Interviewer: Which surface of the target does the binder cover?

Designer: A largely helical face of an XRE family transcriptional regulator from Cytophagales, where hydrophobic and aromatic side chains lie among arginines and acidic groups. The structures are computed, and every change in binding described here is a prediction rather than a measurement.

Interviewer: The target's sequence is: MTQQQFMDFFQDVLISVYANIRDLREKQGFADPEEQDYLRGRLVSYEEILELFRMSARDTGINSRELGL

The starting antibody Fv, numbered sequentially along each chain, is: VH: QVQLVQSGAEVKKPGSSVKVSCKASGYTFSRHFTSWVRQAPGQGLEYLGYILIKKGITNYNEKFKGRVTITADKSTSTAYMELSSLRSEDTAVYYCAREDFPPGEGGGLDVWGQGTMVTVSS VL: DVVMTQSPLSLPVTLGQPASISCRSSQSLQTGLGNNFLNWFQQRPGQSPRRLIYKASNRDSGVPDRFSGSGSGTDFTLKISRVEAEDVGVYYCMQLLRSPFTFGQGTKLEIK

Predicted starting complex, target first:
Amino acid sequence: MTQQQFMDFFQDVLISVYANIRDLREKQGFADPEEQDYLRGRLVSYEEILELFRMSARDTGINSRELGL
Amino acid sequence: QVQLVQSGAEVKKPGSSVKVSCKASGYTFSRHFTSWVRQAPGQGLEYLGYILIKKGITNYNEKFKGRVTITADKSTSTAYMELSSLRSEDTAVYYCAREDFPPGEGGGLDVWGQGTMVTVSS
Amino acid sequence: DVVMTQSPLSLPVTLGQPASISCRSSQSLQTGLGNNFLNWFQQRPGQSPRRLIYKASNRDSGVPDRFSGSGSGTDFTLKISRVEAEDVGVYYCMQLLRSPFTFGQGTKLEIK
């Protein structure tokens, strides 16, 4: 696996994660009150995972914006 | 040297359609959302929708009720916006714009095209 | 739709004086991690819009430091510390949290 292959793979996953977050935020605009806690929980989970990647990039000296974080 | 270059001005009759192109250069087009925004003469900005070609995602402002179709061609790095059933109130400058990376993180519309004037008159 | 309301809509300013533009949203633009999905754009006469500020307070590359953004939730402000002749144009706030993304009405800044 080349470094470029890994970067392409990693960014493809991140783009999908960001698209899922956008979809969840759109659903919050019309979801019933009882569904709102579920949507918020999913959004928080995505945001926490992204922050773990950002923290790990920072701790290892990697530029997080270069990775797409 | 990130750049968006749009097709030229159009004059159209009511009831017809217009298709505006937006050619991207200097970045990986397929990994960015590309948005379309319009501005009627002397008026503010109105968002039309977006595309992310890598994931086959489109989204449209419901105000246009299916009159807007946004597509893209990865091989030419070109986005397209087609507006059908044109009315006089669709007379506007139409802009394409990209969302910067990372997509969907609130830093959108960092690079804009030059705009395409579409005039709808009888 | 999230309604974005700017004030003032017309802003005549003397060269070298400060300017302040308010933007309010009908819904909070703040996420659970505290980010505010609010951008500011400048449109000079005859030009495309140009992003000035993203995520409420982050100045874009190449934007002079006399421009600053602040606020959170539903209330946001763009400030120009000393207005210059090149600042003439219309300023828009925009929310990017919920589709359809929406703009404020615009604030036309003019030199007196």
């Amino acid at each position: 696996m080349t470094q470029q292959q890994f970067m392409d793979f990693f960014q493809d996953v991140l783009i999908s994660v960001y698209a899922n977050i956008r979809d969840l935020r759109e659903k919050q605009g019309f979801a019933d009150p009882e569904e709102q806690d579920y949507l918020r929980g999913r959004l928080v989970s995505y945001e926490e995972i992204l922050e773990l990647f950002r923290m790990s990039a920072r701790d290892t000296g990697i530029n997080s914006r270069e990775l797409g974080l | 040297q990130v750049q968006l270059v749009q097709s030229g001005a159009e004059v159209k009759k009511p009831g017809s359609s217009v298709k505006v192109s937006c050619k991207a250069s200097g970045y990986t087009f397929s990994r960015h959302f590309t948005s379309w925004v319009r501005q009627a003469p002397g008026q503010g900005l109105e968002y039309l929708g977006y595309i992310l070609i890598k994931k086959g995602i489109t989204n449209y402002n419901e105000k246009f009720k299916g009159r807007v179709t946004i597509t893209a061609d990865k091989s030419t790095s070109t986005a397209y916006m087609e507006l059908s059933s044109l009315r006089s109130e669709d007379t506007a400058v139409y802009y394409c714009a990209r969302e910067d990376f990372p997509p969907g993180e609130g830093g959108g519309l960092d690079v804009w095209g030059q705009g395409t004037m579409v005039t709808v008159s009888s | 739709d999230v309604v974005m309301t700017q004030s003032p809509l017309s802003l005549p300013v003397t060269l070298g004086q400060p300017a302040s533009i308010s933007c309010r949203s009908s819904q909070s633009l703040q996420t659970g991690l505290g980010n505010n999905f609010l951008n500011w754009f400048q449109q000079r006469p005859g030009q495309s819009p140009r992003r000035l500020i993203y995520k409420a307070s982050n100045r874009d590359s190449g934007v002079p430091d006399r421009f600053s953004g602040s606020g959170s939730g539903t209330d946001f402000t763009l400030k120009i510390s000393r207005v210059e002749a090149e600042d003439v144009g219309v300023y828009y706030c925009m929310q990017l949290l919920r589709s359809p993304f929406t703009f404020g009405q615009g604030t036309k800044l003019e030199i007196k």

What comes of the first trial, heavy-chain Y50E with light-chain S99R?

Designer: The pair is predicted to weaken binding. Originally, heavy-chain Y50 in CDR-H2 rests against target R22, and both it and light-chain S99 in CDR-L3 hydrogen-bond to target E26. The variant cannot be placed reliably, so its contacts are unknown and neither mutation can be singled out.

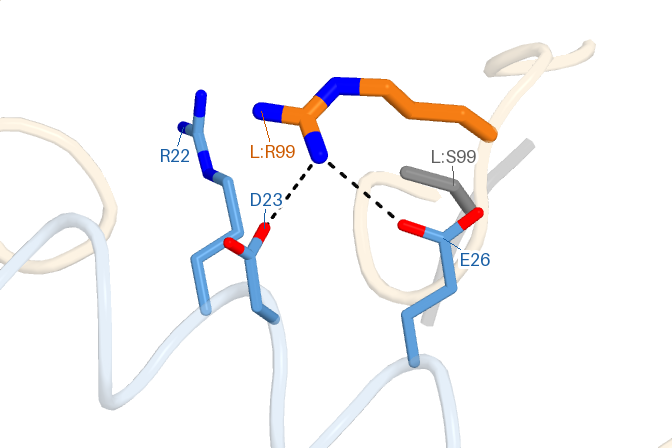
Light-chain S99R is shown with the old side chain in gray, the new one in orange, and target R22, D23 and E26 in blue. Each close-up shows one of several predicted models, with close polar atoms joined by dashes; a bond that most other predictions lack is treated as absent in the text.

Interviewer: What about light-chain R98I, in CDR-L3?

Designer: Predicted affinity is about the same. The arginine hydrogen-bonds to target Q28 and the backbone of target R25, while isoleucine makes no lasting contact. Those bonds appear to add little net stability.

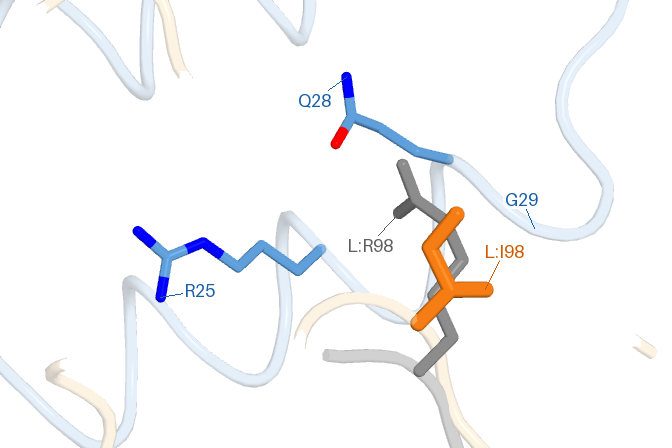
Light-chain R98I is shown beside target R25, Q28 and G29.

Interviewer: And heavy-chain I57V in CDR-H2, with light-chain L33V in CDR-L1?

Designer: They leave predicted binding essentially unchanged. Heavy-chain I57 only grazes target A19, so valine has little to lose there. Light-chain V33 still lies against target E47, as the longer leucine does.

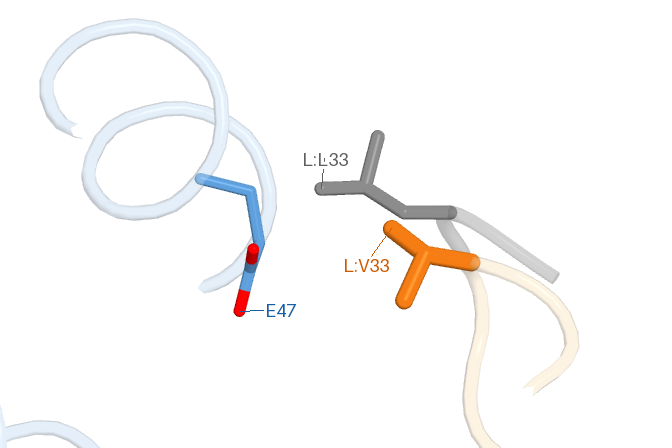
Light-chain L33V is shown with target E47.

Interviewer: How do heavy-chain F33E in CDR-H1 and E105V in CDR-H3 fare?

Designer: Predicted affinity hardly moves. Heavy-chain E33 replaces ring packing on target R22 with a salt bridge, while heavy-chain V105 keeps contact with target Y18 but gives up the salt bridge to target R54. Other contacts shift too, and the gains and losses may cancel.

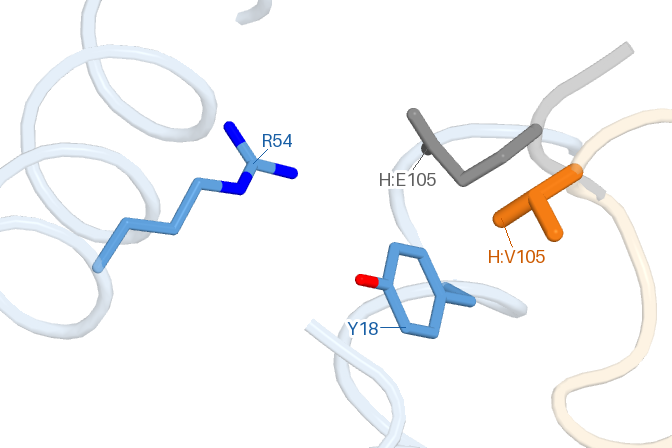
Heavy-chain E105V is shown near target Y18 and R54.

Interviewer: What happens with heavy-chain F33K and, in CDR-H2, heavy-chain K55Y?

Designer: This trial is predicted to impair binding severely. The original heavy-chain K55 forms a salt bridge with target D12, touches target I15 and hydrogen-bonds to target S16. Tyrosine removes its charge, and the other mutation puts a positive charge where phenylalanine meets target R22. Either could hurt, but without a trustworthy model of the bound variant, that is inference.

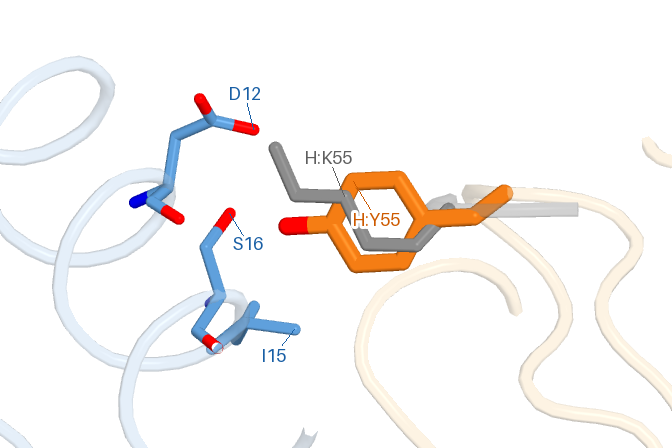
Heavy-chain K55Y is shown with target D12, I15 and S16, the variant overlaid on the earlier design's pose.

Interviewer: What does light-chain G32H do in CDR-L1?

Designer: It makes no appreciable difference to predicted affinity. Glycine scarcely reaches target E47, whereas histidine hydrogen-bonds to it and packs against both it and target V44. The added contacts don't explain the flat result, and the starting design remains the current lead.

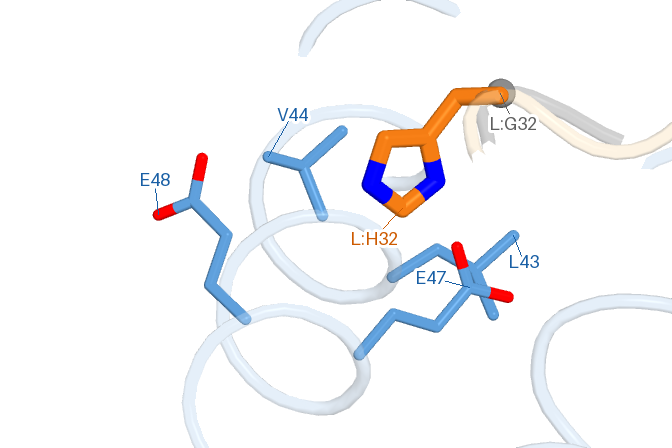
Light-chain G32H is shown among target L43, V44, E47 and E48.

Interviewer: And light-chain L33F with L97Y, in CDR-L1 and CDR-L3?

Designer: Together they are predicted to strengthen binding, and this variant becomes the current lead. Light-chain F33 spreads across target E47, E48 and E51, where leucine meets only the first. Light-chain Y97 keeps its predecessor's contact with target R25, although light-chain S99 loses its hydrogen bond to target E26. A broad ring plausibly suits the carbon stems of the glutamates, but the credit belongs to the pair.

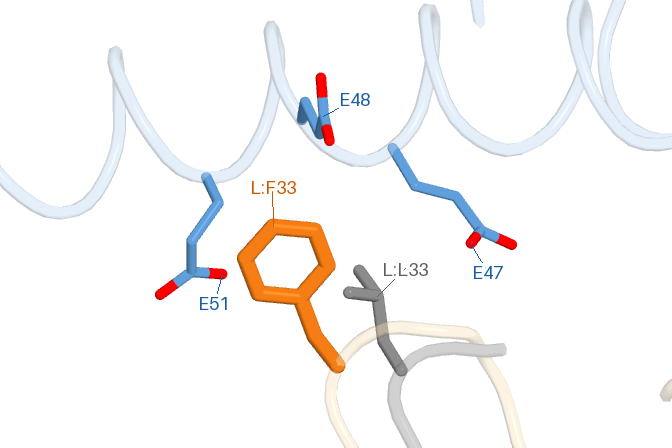
Light-chain L33F is shown with target E47, E48 and E51.

Interviewer: From there, what about heavy-chain R31K in CDR-H1 with light-chain R98S?

Designer: The complex is predicted to be about as stable, so neither is kept. Lysine retains the contacts with target Q11 and I15 but drops the salt bridge to target D8. Serine still bonds to the backbone of target R25, without arginine's packing on target R25, Q28 and G29. Neither binder arginine seems essential.

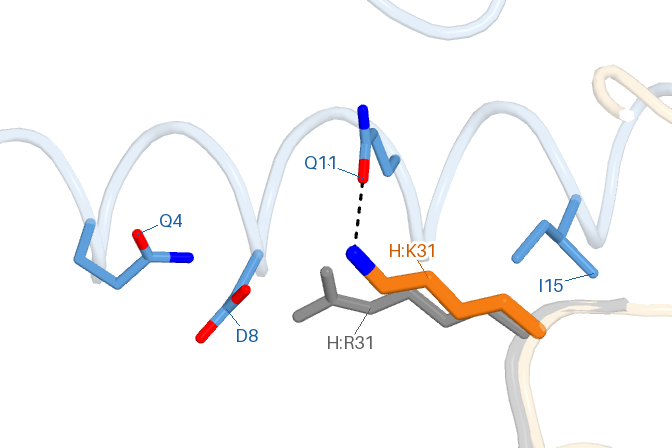
Heavy-chain R31K is shown beside target Q4, D8, Q11 and I15.

Interviewer: How about heavy-chain F33Q with heavy-chain P103Y, in CDR-H3?

Designer: Predicted affinity is much lower. Glutamine hydrogen-bonds to target R22 in place of ring packing. Proline rests on target Y18, but its replacement finds no stable partner. Losing proline's rigidity may also disturb the loop, though the two mutations can't be separated.

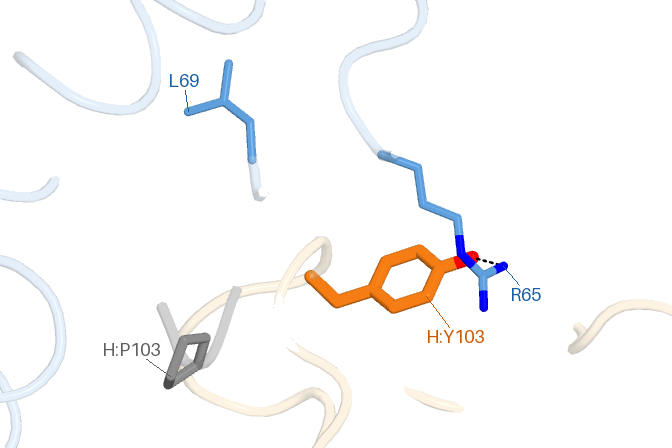
Heavy-chain P103Y is shown with target R65 and L69, the old binder overlaid on the new pose.

Interviewer: What follows from light-chain Y97W?

Designer: Little change in predicted binding, so tyrosine stays. Either ring lies against target R25, and the larger one brings no evident advantage.

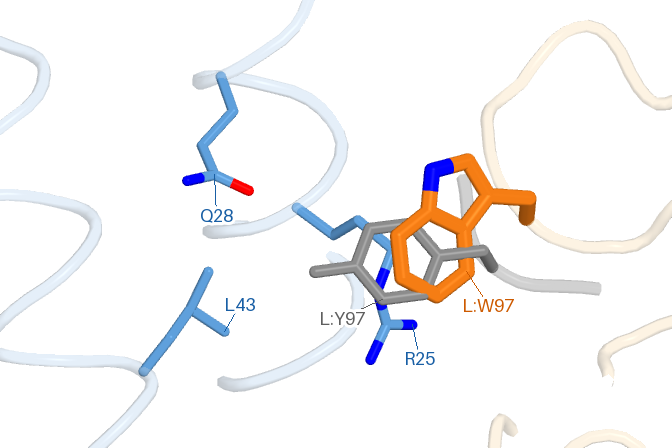
Light-chain Y97W is shown near target R25, Q28 and L43.

Interviewer: And heavy-chain E105D with light-chain R98Y?

Designer: They are predicted to destabilize the complex. The shorter aspartate keeps the salt bridge to target R54 but no longer reaches target L69. Tyrosine loses the arginine's contacts with target R25, Q28 and G29, and light-chain F101 comes away from target R22. Since isoleucine and serine are tolerated in place of light-chain R98, losing that arginine is unlikely to be the whole reason.

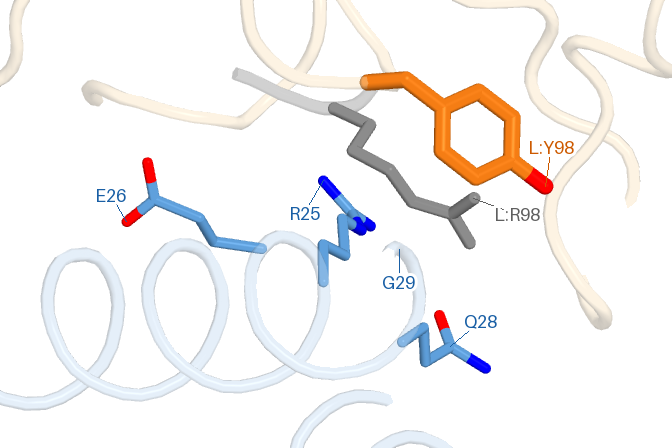
Light-chain R98Y is shown with target R25, E26, Q28 and G29.

Interviewer: What does light-chain G32H do on the current lead?

Designer: Here predicted affinity is higher, and the mutation is carried forward. Histidine keeps the backbone hydrogen bond that glycine now makes to target E47 and adds packing on target V44. CDR-H3 also gains contacts with target Q11, I15 and Y18, while a few heavy-chain contacts lapse. The same mutation is neutral before light-chain F33 and Y97 arrive, so they may position the loop to benefit from it.

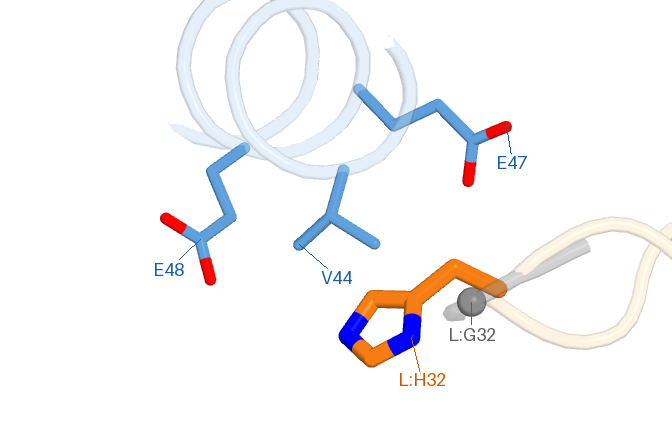
Light-chain G32H is shown beside target V44, E47 and E48.

Interviewer: What about heavy-chain F33W with heavy-chain G106P, in CDR-H3?

Designer: The combination is predicted to stabilize the complex, and both join the current lead. Tryptophan extends phenylalanine's contact with target R22 to target Y18 and A19. Proline also meets target Y18, where glycine has no consistent contact, and heavy-chain F101 gains target L14 and Y18. Fuller packing around that tyrosine and a stiffer loop could both contribute, but neither mutation is tested alone.

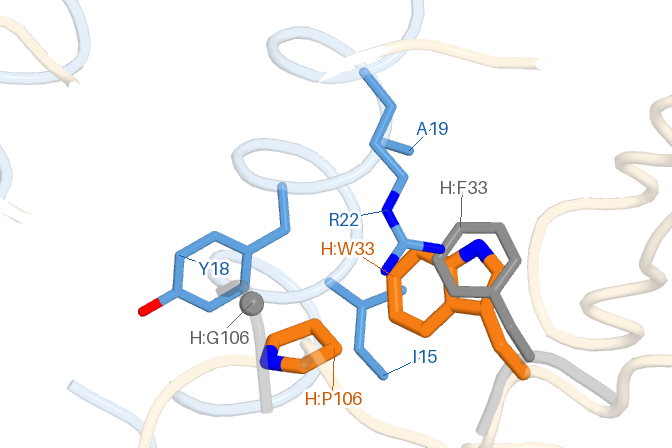
Heavy-chain F33W and G106P are shown with target I15, Y18, A19 and R22.

Interviewer: How do light-chain H32M and S99W turn out?

Designer: They are predicted to weaken binding greatly. Methionine touches target R40 and L43 instead of histidine's partners, target V44 and E47. Tryptophan swaps serine's packing on target E26 for a backbone hydrogen bond, while heavy-chain N59 loses its bond to that glutamate. The bulky ring may crowd this spot, though the methionine could equally be responsible.

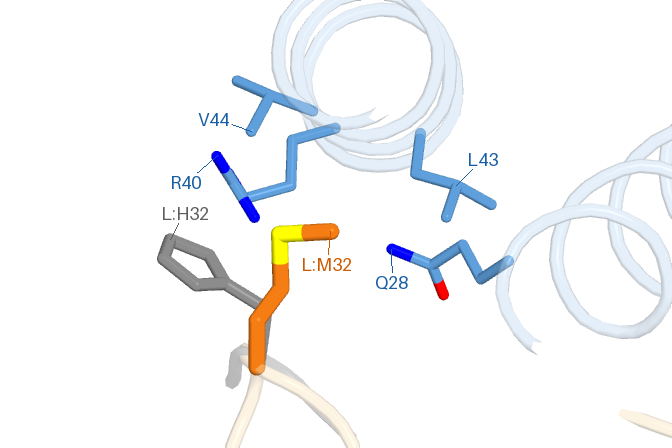
Light-chain H32M is shown with target Q28, R40, L43 and V44, the old binder overlaid on the new pose.

Interviewer: And heavy-chain P106F?

Designer: It is predicted to impair binding. Phenylalanine lies against target L69 rather than Y18, and heavy-chain F101 loses its contacts with target L14 and Y18. This suggests that the compact proline supports the surrounding loop's packing better.

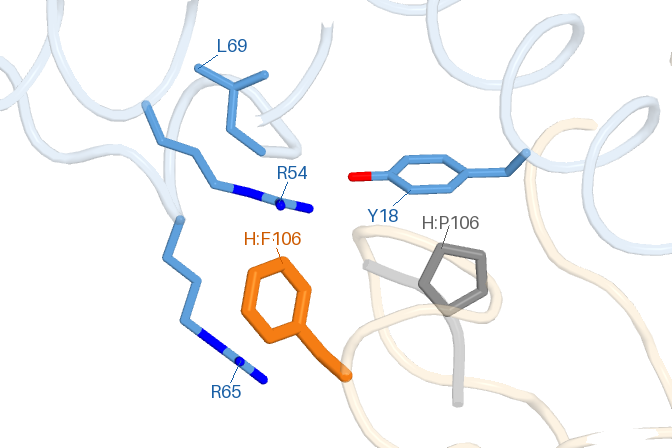
Heavy-chain P106F is shown with target Y18, R54, R65 and L69, the old binder overlaid on the new pose.

Interviewer: Which design comes out best overall?

Designer: The one with heavy-chain F33W and G106P plus light-chain G32H, L33F and L97Y. Its interface is modelled with confidence, and its predicted affinity is far higher than the starting design's.

Its sequence is: VH: QVQLVQSGAEVKKPGSSVKVSCKASGYTFSRHWTSWVRQAPGQGLEYLGYILIKKGITNYNEKFKGRVTITADKSTSTAYMELSSLRSEDTAVYYCAREDFPPGEPGGLDVWGQGTMVTVSS VL: DVVMTQSPLSLPVTLGQPASISCRSSQSLQTHFGNNFLNWFQQRPGQSPRRLIYKASNRDSGVPDRFSGSGSGTDFTLKISRVEAEDVGVYYCMQLYRSPFTFGQGTKLEIK

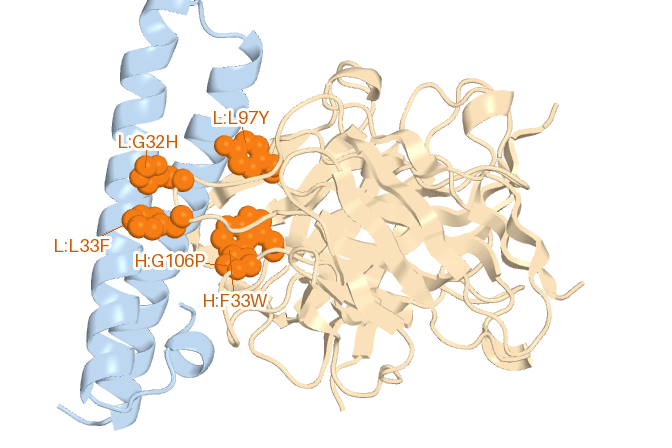
The whole final complex is shown with the target in pale blue, the binder in pale orange, and side chains that differ from the start as orange spheres.

Interviewer: So what does this target want from a binder?

Designer: The predictions favor rings that cover its helices broadly. Heavy-chain W33, F101 and P106 gather around target Y18, light-chain F33 spans target E47, E48 and E51, and light-chain H32 reaches target V44. At light-chain position 97, tyrosine or tryptophan serves against target R25. Complementary charges accompany this packing, with heavy-chain K54, E99 and E105 pairing with target D12, R22 and R54 respectively.

They disfavor phenylalanine at heavy-chain position 106. More tentatively, because the evidence comes from paired mutations, they favor keeping heavy-chain Y50, K55 and P103, keeping light-chain S99 small, and avoiding a positive charge at heavy-chain position 33, opposite target R22.